Target, 3-dehydroquinate dehydratase from Caulobacter sp.: MVKPIHVLSGPNLNLLGTREPEIYGKDTLDDVRARCKARAAVRGLSVVFRQSNHEGALIDWVQEARTEACALVINPAGYGHTSIALLDALKTLNIPVIECHLSNPAAREDFRRHTYVSLAATGIVSGFGAASYELAIEAAAGLVGAN

Starting nanobody: QVQLQESGGGLVQAGGSLRLSCAASGSVTIDDAMGWYRQAPGKEREFVAGIILDRYIYYADSVKGRFTISRDNAKNTVYLQMNSLKPEDTAVYYCAVLKSIYDDGGDYVERSKFYWGQGTQVTVSS

Predicted structure:
């Protein structure tokens, strides 16, 4: 039985689609979920999709992924810039970790250009709106050898 | 629980058409993805087409432009119209539902579970 891809979304992403659509696009979190599920299903994989505003929940879910996921896709949102604790949790993983962002951090404020999560990520996909998640799913599926 | 019943398979000559149907029993909503997979003898099951939220539609490259997926939510039924059939389309076609299961809590948590039909044989003769 092939383990699912786990997809984690950090704070404020539950407001996607209504907040700053010129930056983050018009897709809602449910639209992102549906696109992730469909993209993974094309590769024969299922998805566990989670979002929290709480750092501790994200950390607990990273710990769960250690045994329950074949790969992790994570959009850490603001915690990517501030959370050593999330970085430390990600460093315990032995599965592919794809960091993704809806916008391009390098084109934003200086404090957004540095993310701790990137130190643990296998790769990064950013700047394509909701498609960043789909491209991250494709990358994860390729790394685990899914067809 | 979700149970799936495929119909519409059969034998057809190359260049012909078939329409597959899959009726789902149980609770299936627009949030649940529905689709078709196929398995030829000696090969792995492969994705053919899928639909979710009545607007995200995906096809395998090998069937694009020839196959059309559609969904009737009132009947909980998904269809696959297969045109311009080729011998390499010969396979058992499986209906699938990827059901969304949401956790009861303060955070957004969704898990997916596959349910499979029994399959219907499609044979395309040269």
């Amino acid at each position: 039985m092939v383990k699912p891809i786990h997809v984690l979304s950090g704070p404020n992403l539950n407001l996607l689609g209504t907040r700053e659509p010129e930056i983050y696009g018009k897709d809602t979190l449910d639209d992102v979920r549906a696109r992730c599920k469909a993209r993974a299903a094309v590769r024969g994989l299922s998805v566990v999709f989670r979002q929290s505003n709480h750092e501790g929940a994200l950390i607990d879910w990273v710990q769960e992924a250690r045994t329950e996921a074949c790969a992790l896709v994570i959009n850490p949102a603001g915690y990517g810039h501030t959370s050593i604790a999330l970085l430390d949790a990600l460093k315990t993983l032995n599965i592919p970790v794809i960091e993704c962002h809806l916008s391009n951090p390098a084109a934003r404020e200086d404090f957004r250009r540095h993310t701790y999560v990137s130190l643990a990520a296998t790769g990064i996909v950013s700047g394509f709106g909701a498609a960043s998640y789909e491209l991250a799913i494709e990358a994860a599926a390729g790394l685990v050898g899914a067809n | 629980q979700v149970q799936l019943q495929e119909s519409g398979g059969g034998l057809v000559q190359a260049g012909g058409s078939l329409r597959l149907s899959c009726a789902a029993s149980g609770s299936v909503t627009i949030d649940d993805a529905m689709g078709w997979y196929r398995q030829a003898p000696g090969k792995e099951r492969e994705f053919v087409a899928g639909i979710i939220l009545d607007r995200y539609i995906y096809y395998a490259d090998s069937v694009k432009g020839r196959f059309t997926i559609s969904r009737d939510n009132a009947k909980n039924t998904v269809y696959l119209q297969m045109n311009s059939l080729k011998p390499e389309d010969t396979a058992v076609y499986y209906c699938a539902v990827l059901k969304s299961i949401y956790d009861d809590g303060g955070d957004y948590v969704e898990r997916s579970k596959f349910y499979w039909g029994q399959g219907t044989q499609v044979t395309v003769s040269s």

The site spans the target helix from L29 to V42, the strand from V47 to S52, and nearby W61 and E64. The nanobody's CDR3 runs along the strand, while CDR1, CDR2 and some framework residues face the helix. Numbering is sequential along each chain, not an antibody scheme, and every mutation is in the binder. All structures and effects come from prediction, and none is confirmed by experiment.

The first variant is S100P, in CDR3, where the serine hydrogen-bonds to target R33 and K37. It is computed to be strongly unfavorable, and the complex has no reliable pose. Proline removes the hydroxyl and restricts the backbone, either of which could unsettle the loop.

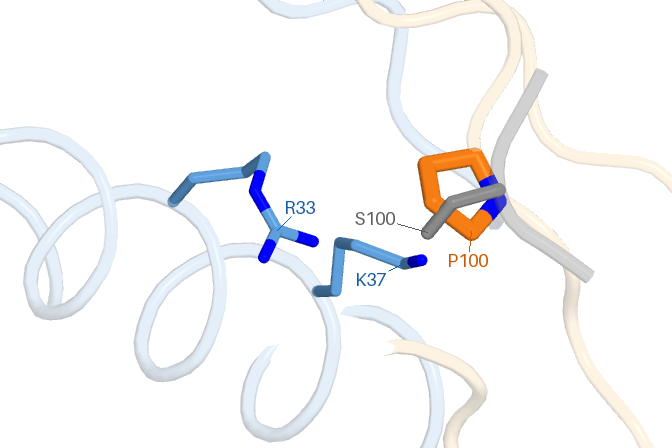
S100P laid onto the earlier pose near target R33 and K37, with the old side chain gray, the new one orange and target residues blue. Throughout, dashed lines are the polar contacts of just the one model drawn; the description keeps to bonds found in a majority of the models.

E110M replaces a CDR3 glutamate that lies against target R33 and K37, forms a salt bridge with K37 and pairs backbones with F49. The change is computed to be favorable and enters the working design. Methionine keeps the backbone bond and the R33 contact, and now packs against F49. Nonpolar packing here seems to outweigh the lost salt bridge.

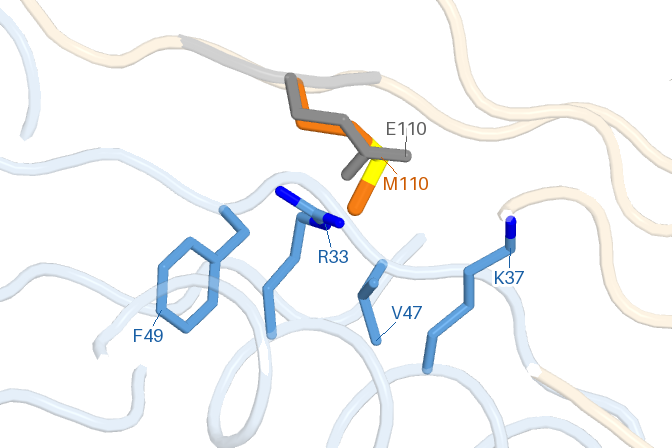
E110M with target R33, K37, V47 and F49.

In CDR1, D32Q alters an aspartate that only grazes target K37. The computed effect is very unfavorable. Glutamine grazes K37 too, while binder Y56 loses contact with target A34. These differences hardly explain so large an effect, though a negative charge near the lysine may matter.

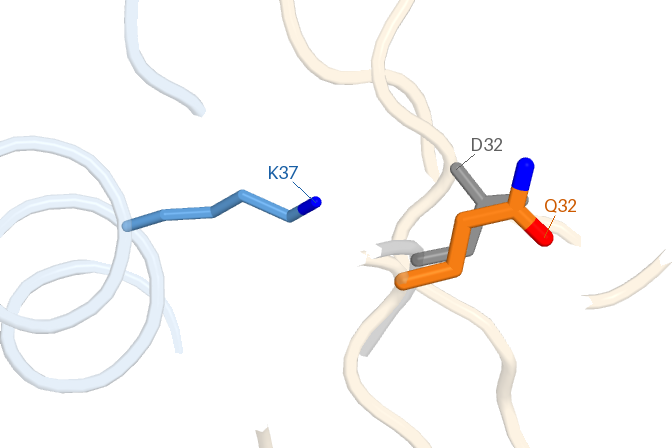
D32Q beside target K37.

Binder D31 forms a salt bridge with target R33 and a backbone hydrogen bond to K37. D31G is computed to be unfavorable by a wide margin. The backbone bond survives, but the salt bridge goes, as do binder Y56's contact with target A34 and binder F114's with L45. Lost charge pairing and a looser CDR1 probably both contribute.

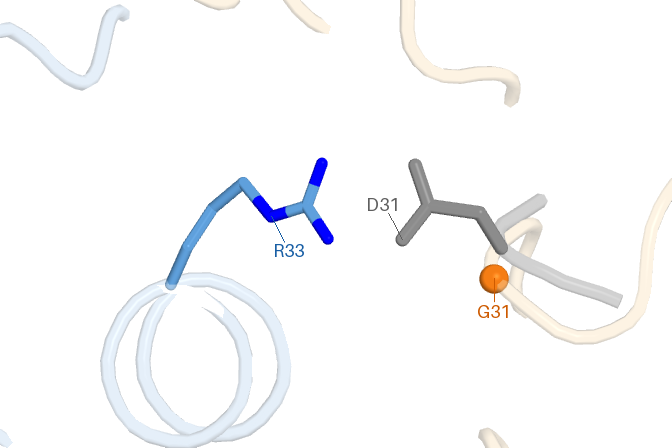
D31G beside target R33.

Y108M changes a CDR3 tyrosine that rests on target L29, R33, F49 and Q51, hydrogen-bonds to D30 and R33, and pairs backbones with Q51. This is computed to be unfavorable. Methionine retains L29, F49 and the backbone bond but loses D30 and R33, suggesting that nonpolar bulk does only part of the tyrosine's job.

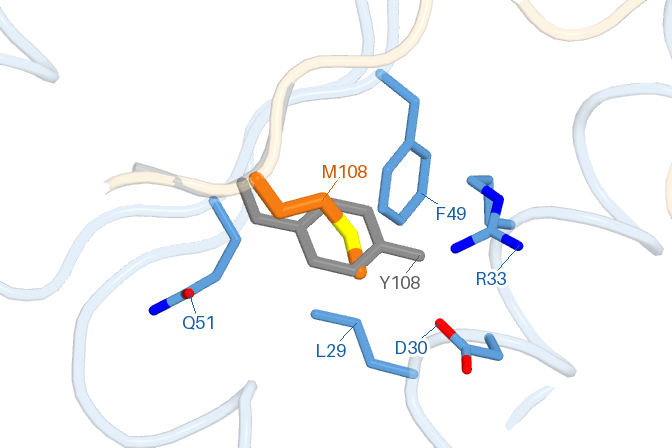
Y108M among target L29, D30, R33, F49 and Q51.

Y56R swaps out a CDR2 ring lying on target A34 and R35. The computed outcome is about neutral, so the tyrosine stays. Arginine finds no lasting partner, binder I52 shifts from target A34 and K37 to A38, and binder R55 loses its salt bridge with target D31. This edge of the interface appears able to rearrange at little cost.

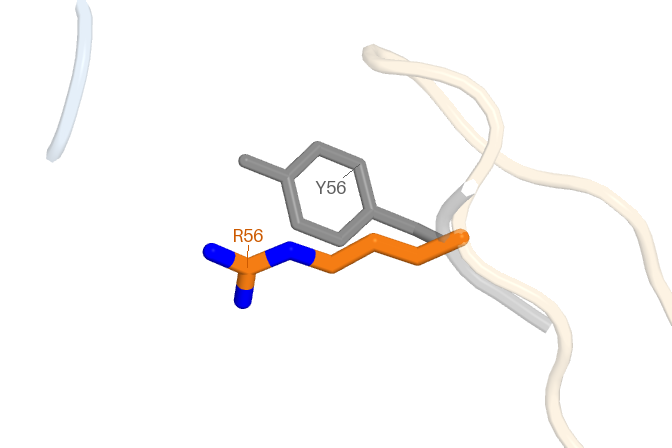
Y56R, with the old binder laid onto the new pose and no target residue close enough to draw.

Y108N returns to the tyrosine that spans target L29, D30, R33, F49 and Q51. The variant is computed to be unfavorable. Asparagine makes only a hydrogen bond to Q51, and neighboring binder D107 stops packing on target S52. Together with methionine, this suggests that the position needs both a broad ring and a polar tip to join helix and strand.

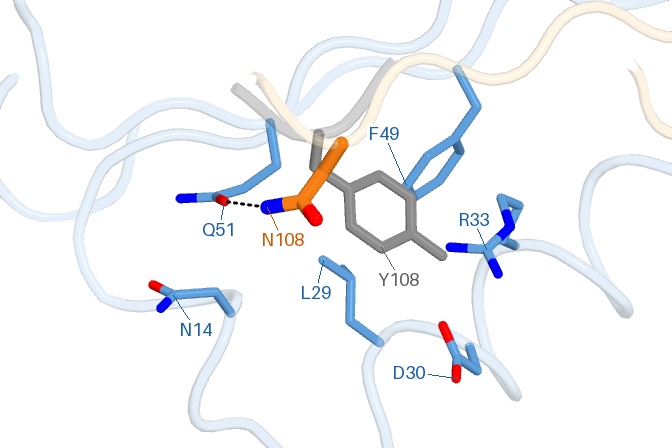
Y108N with target N14, L29, D30, R33, F49 and Q51.

Y102F removes the hydroxyl from a CDR3 tyrosine that both packs on and hydrogen-bonds to target R33. The result is computed to be favorable, and F102 joins M110 in the working design. The ring still lies against R33. The hydrogen bond may be dispensable because the arginine has other polar partners in binder D31 and Y108.

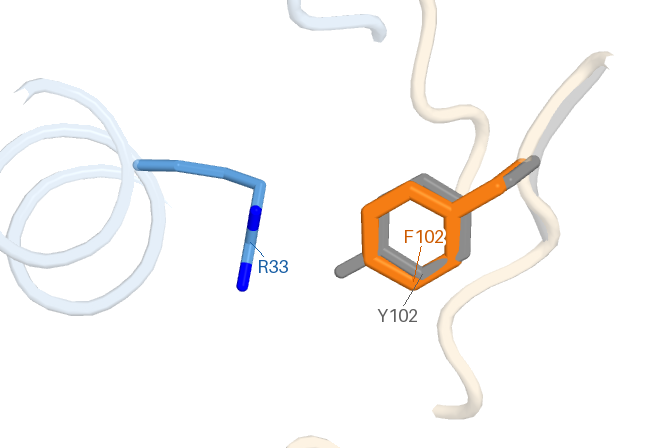
Y102F against target R33.

In the working design, binder S100 hydrogen-bonds to target K37. S100W is computed to be highly unfavorable and leaves the binder's placement uncertain. Tryptophan may simply be too large, although it shares with proline the loss of a small hydroxyl side chain beside the lysine.

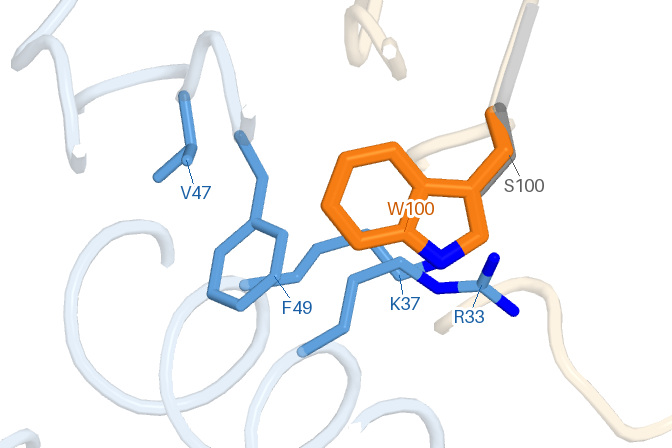
S100W with target R33, K37, V47 and F49.

M110L exchanges the methionine that packs on target R33 and F49 and bonds to the F49 backbone. It is computed to be strongly unfavorable. Leucine makes the same contacts, so these do not explain the drop. Glutamate and methionine are both unbranched through the gamma carbon, and leucine's fork there may fit poorly.

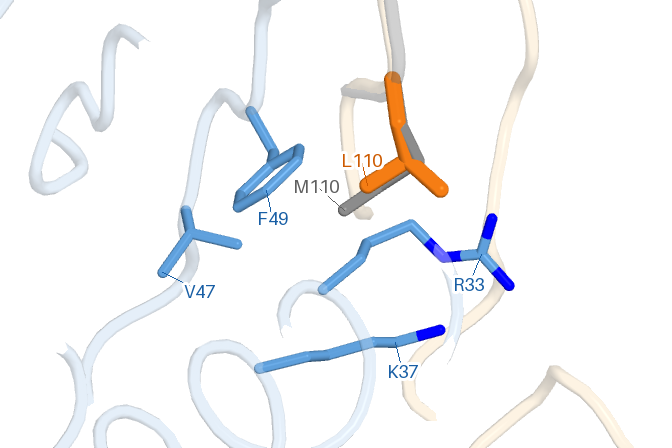
M110L with target R33, K37, V47 and F49.

V109F enlarges a CDR3 valine that sits against target R50 and W61. The computed effect is essentially nil, and valine is retained. Phenylalanine keeps R50 but not W61, and binder D107 lets go of target S52. Binder D31, M110 and S112 gain contacts with target K37, which may offset the losses.

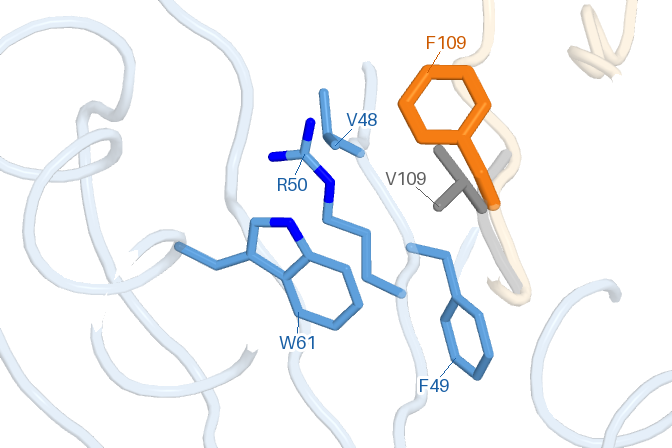
V109F with target V48, F49, R50 and W61.

D32N turns the binder aspartate at the fringe of target K37 into its amide. This is computed to be unfavorable. Asparagine remains barely in contact, although binder D31 gains a salt bridge with K37. Both amides remove the charge, so its loss is a plausible common cause, and glutamine's extra length may add to the cost.

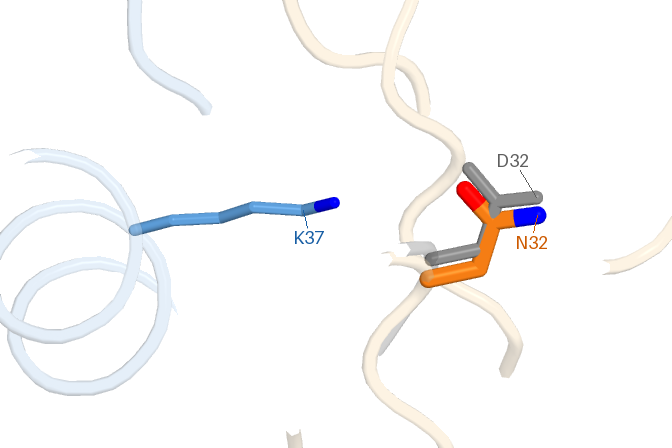
D32N beside target K37.

Late in CDR3, F114 covers target A41, G44, L45 and S46. For F114E, the computed effect is sharply unfavorable. Glutamate just brushes S46, binder D31 and L98 lose contacts with target K37, and binder R111 loses its salt bridge to E64. A carboxylate is probably a poor cover for this uncharged patch at the end of the helix.

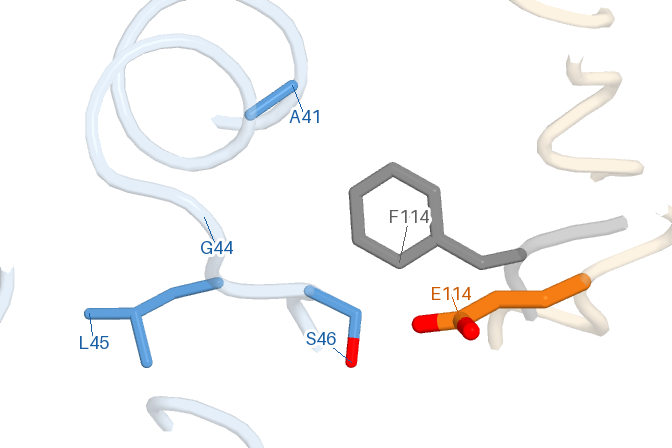
F114E with target A41, G44, L45 and S46.

D107V replaces a CDR3 aspartate that hydrogen-bonds to target S52 and packs on S52 and W61. The mutation is computed to be unfavorable. Valine keeps only a marginal contact with W61. Its side chain cannot accept a hydrogen bond and apparently offers no packing in return.

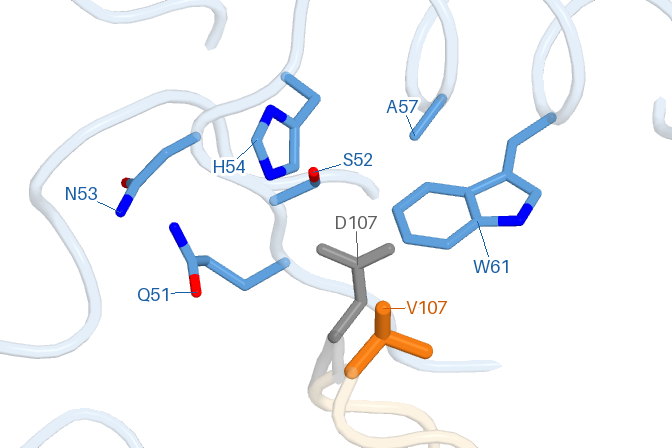
D107V with target Q51, S52, N53, H54, A57 and W61.

Binder S112 hydrogen-bonds to the backbone of target V47 through both its own backbone and its hydroxyl. S112L is computed to be very unfavorable, with no dependable binding pose. Leucine cannot make the side-chain bond, and its bulk may push CDR3 away from the strand.

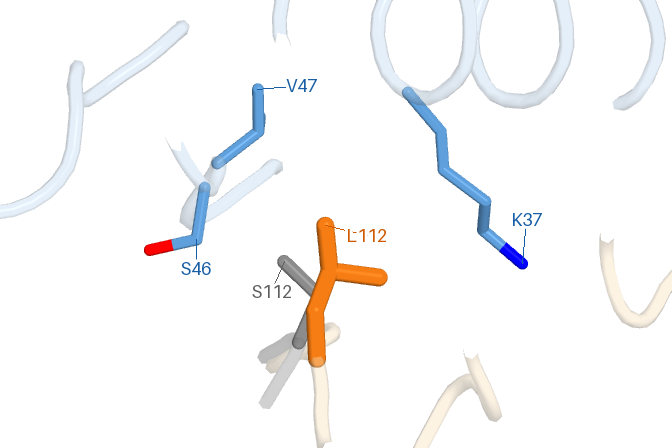
S112L with target K37, S46 and V47.

A33F puts a ring in CDR1 where alanine scarcely reaches target K37. It is computed to be favorable and is carried into the working design. Phenylalanine settles on target A38 and A41, and binder M110 gains contact with K37. The small target alanines likely leave a shallow nonpolar surface that the ring can cover.

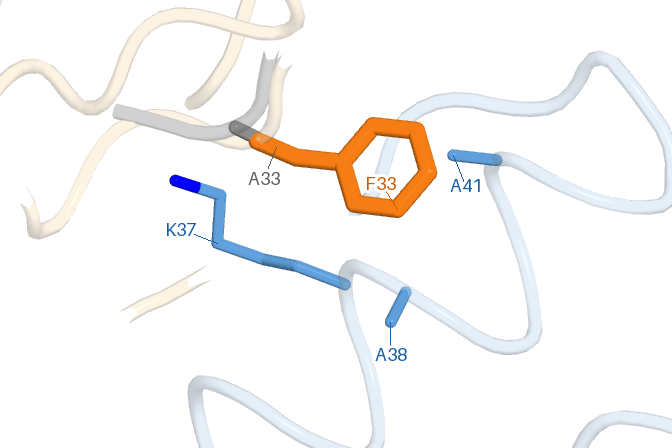
A33F with target K37, A38 and A41.

R55I removes a CDR2 arginine that forms a salt bridge with target D31. The computed outcome is little changed, and arginine is kept. Isoleucine makes no persistent contact, so the salt bridge seems to add little, in line with its loss in Y56R.

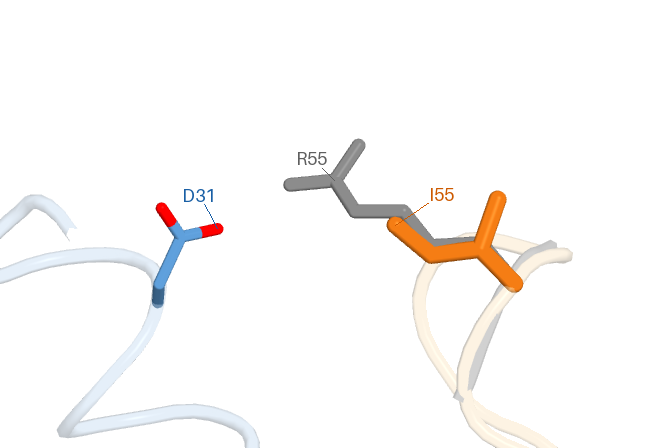
R55I near target D31.

The best design is A33F+Y102F+E110M, which has a confidently modelled interface and is computed to be much more favorable than the start: QVQLQESGGGLVQAGGSLRLSCAASGSVTIDDFMGWYRQAPGKEREFVAGIILDRYIYYADSVKGRFTISRDNAKNTVYLQMNSLKPEDTAVYYCAVLKSIFDDGGDYVMRSKFYWGQGTQVTVSS

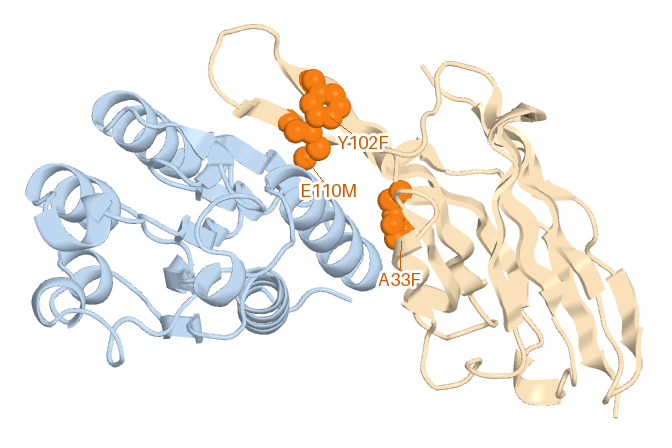
The final complex, with the target pale blue, the binder pale orange and the side chains that differ from the start as orange spheres.

The predictions favor a binder whose CDR3 pairs backbones with target V47, F49 and Q51 through binder positions 112, 110 and 108. Along that stretch they prefer serine at 112, slender methionine at 110, tyrosine at 108 to reach across to the helix, and aspartate at 107 for target S52. Around target R33 and K37, they favor aspartates at binder 31 and 32 and a small serine at 100. Phenylalanine suits binder 102 against target R33, binder 33 over A38 and A41, and binder 114 over A41 and the loop that follows.

Binder positions 55, 56 and 109 tolerate the replacements tried, without gain. The predictions argue against bulk at binder 100 or 112, proline at 100, leucine at 110, a negative charge at 114, loss of the tyrosine at 108, and removal of the carboxylates at 31, 32 or 107.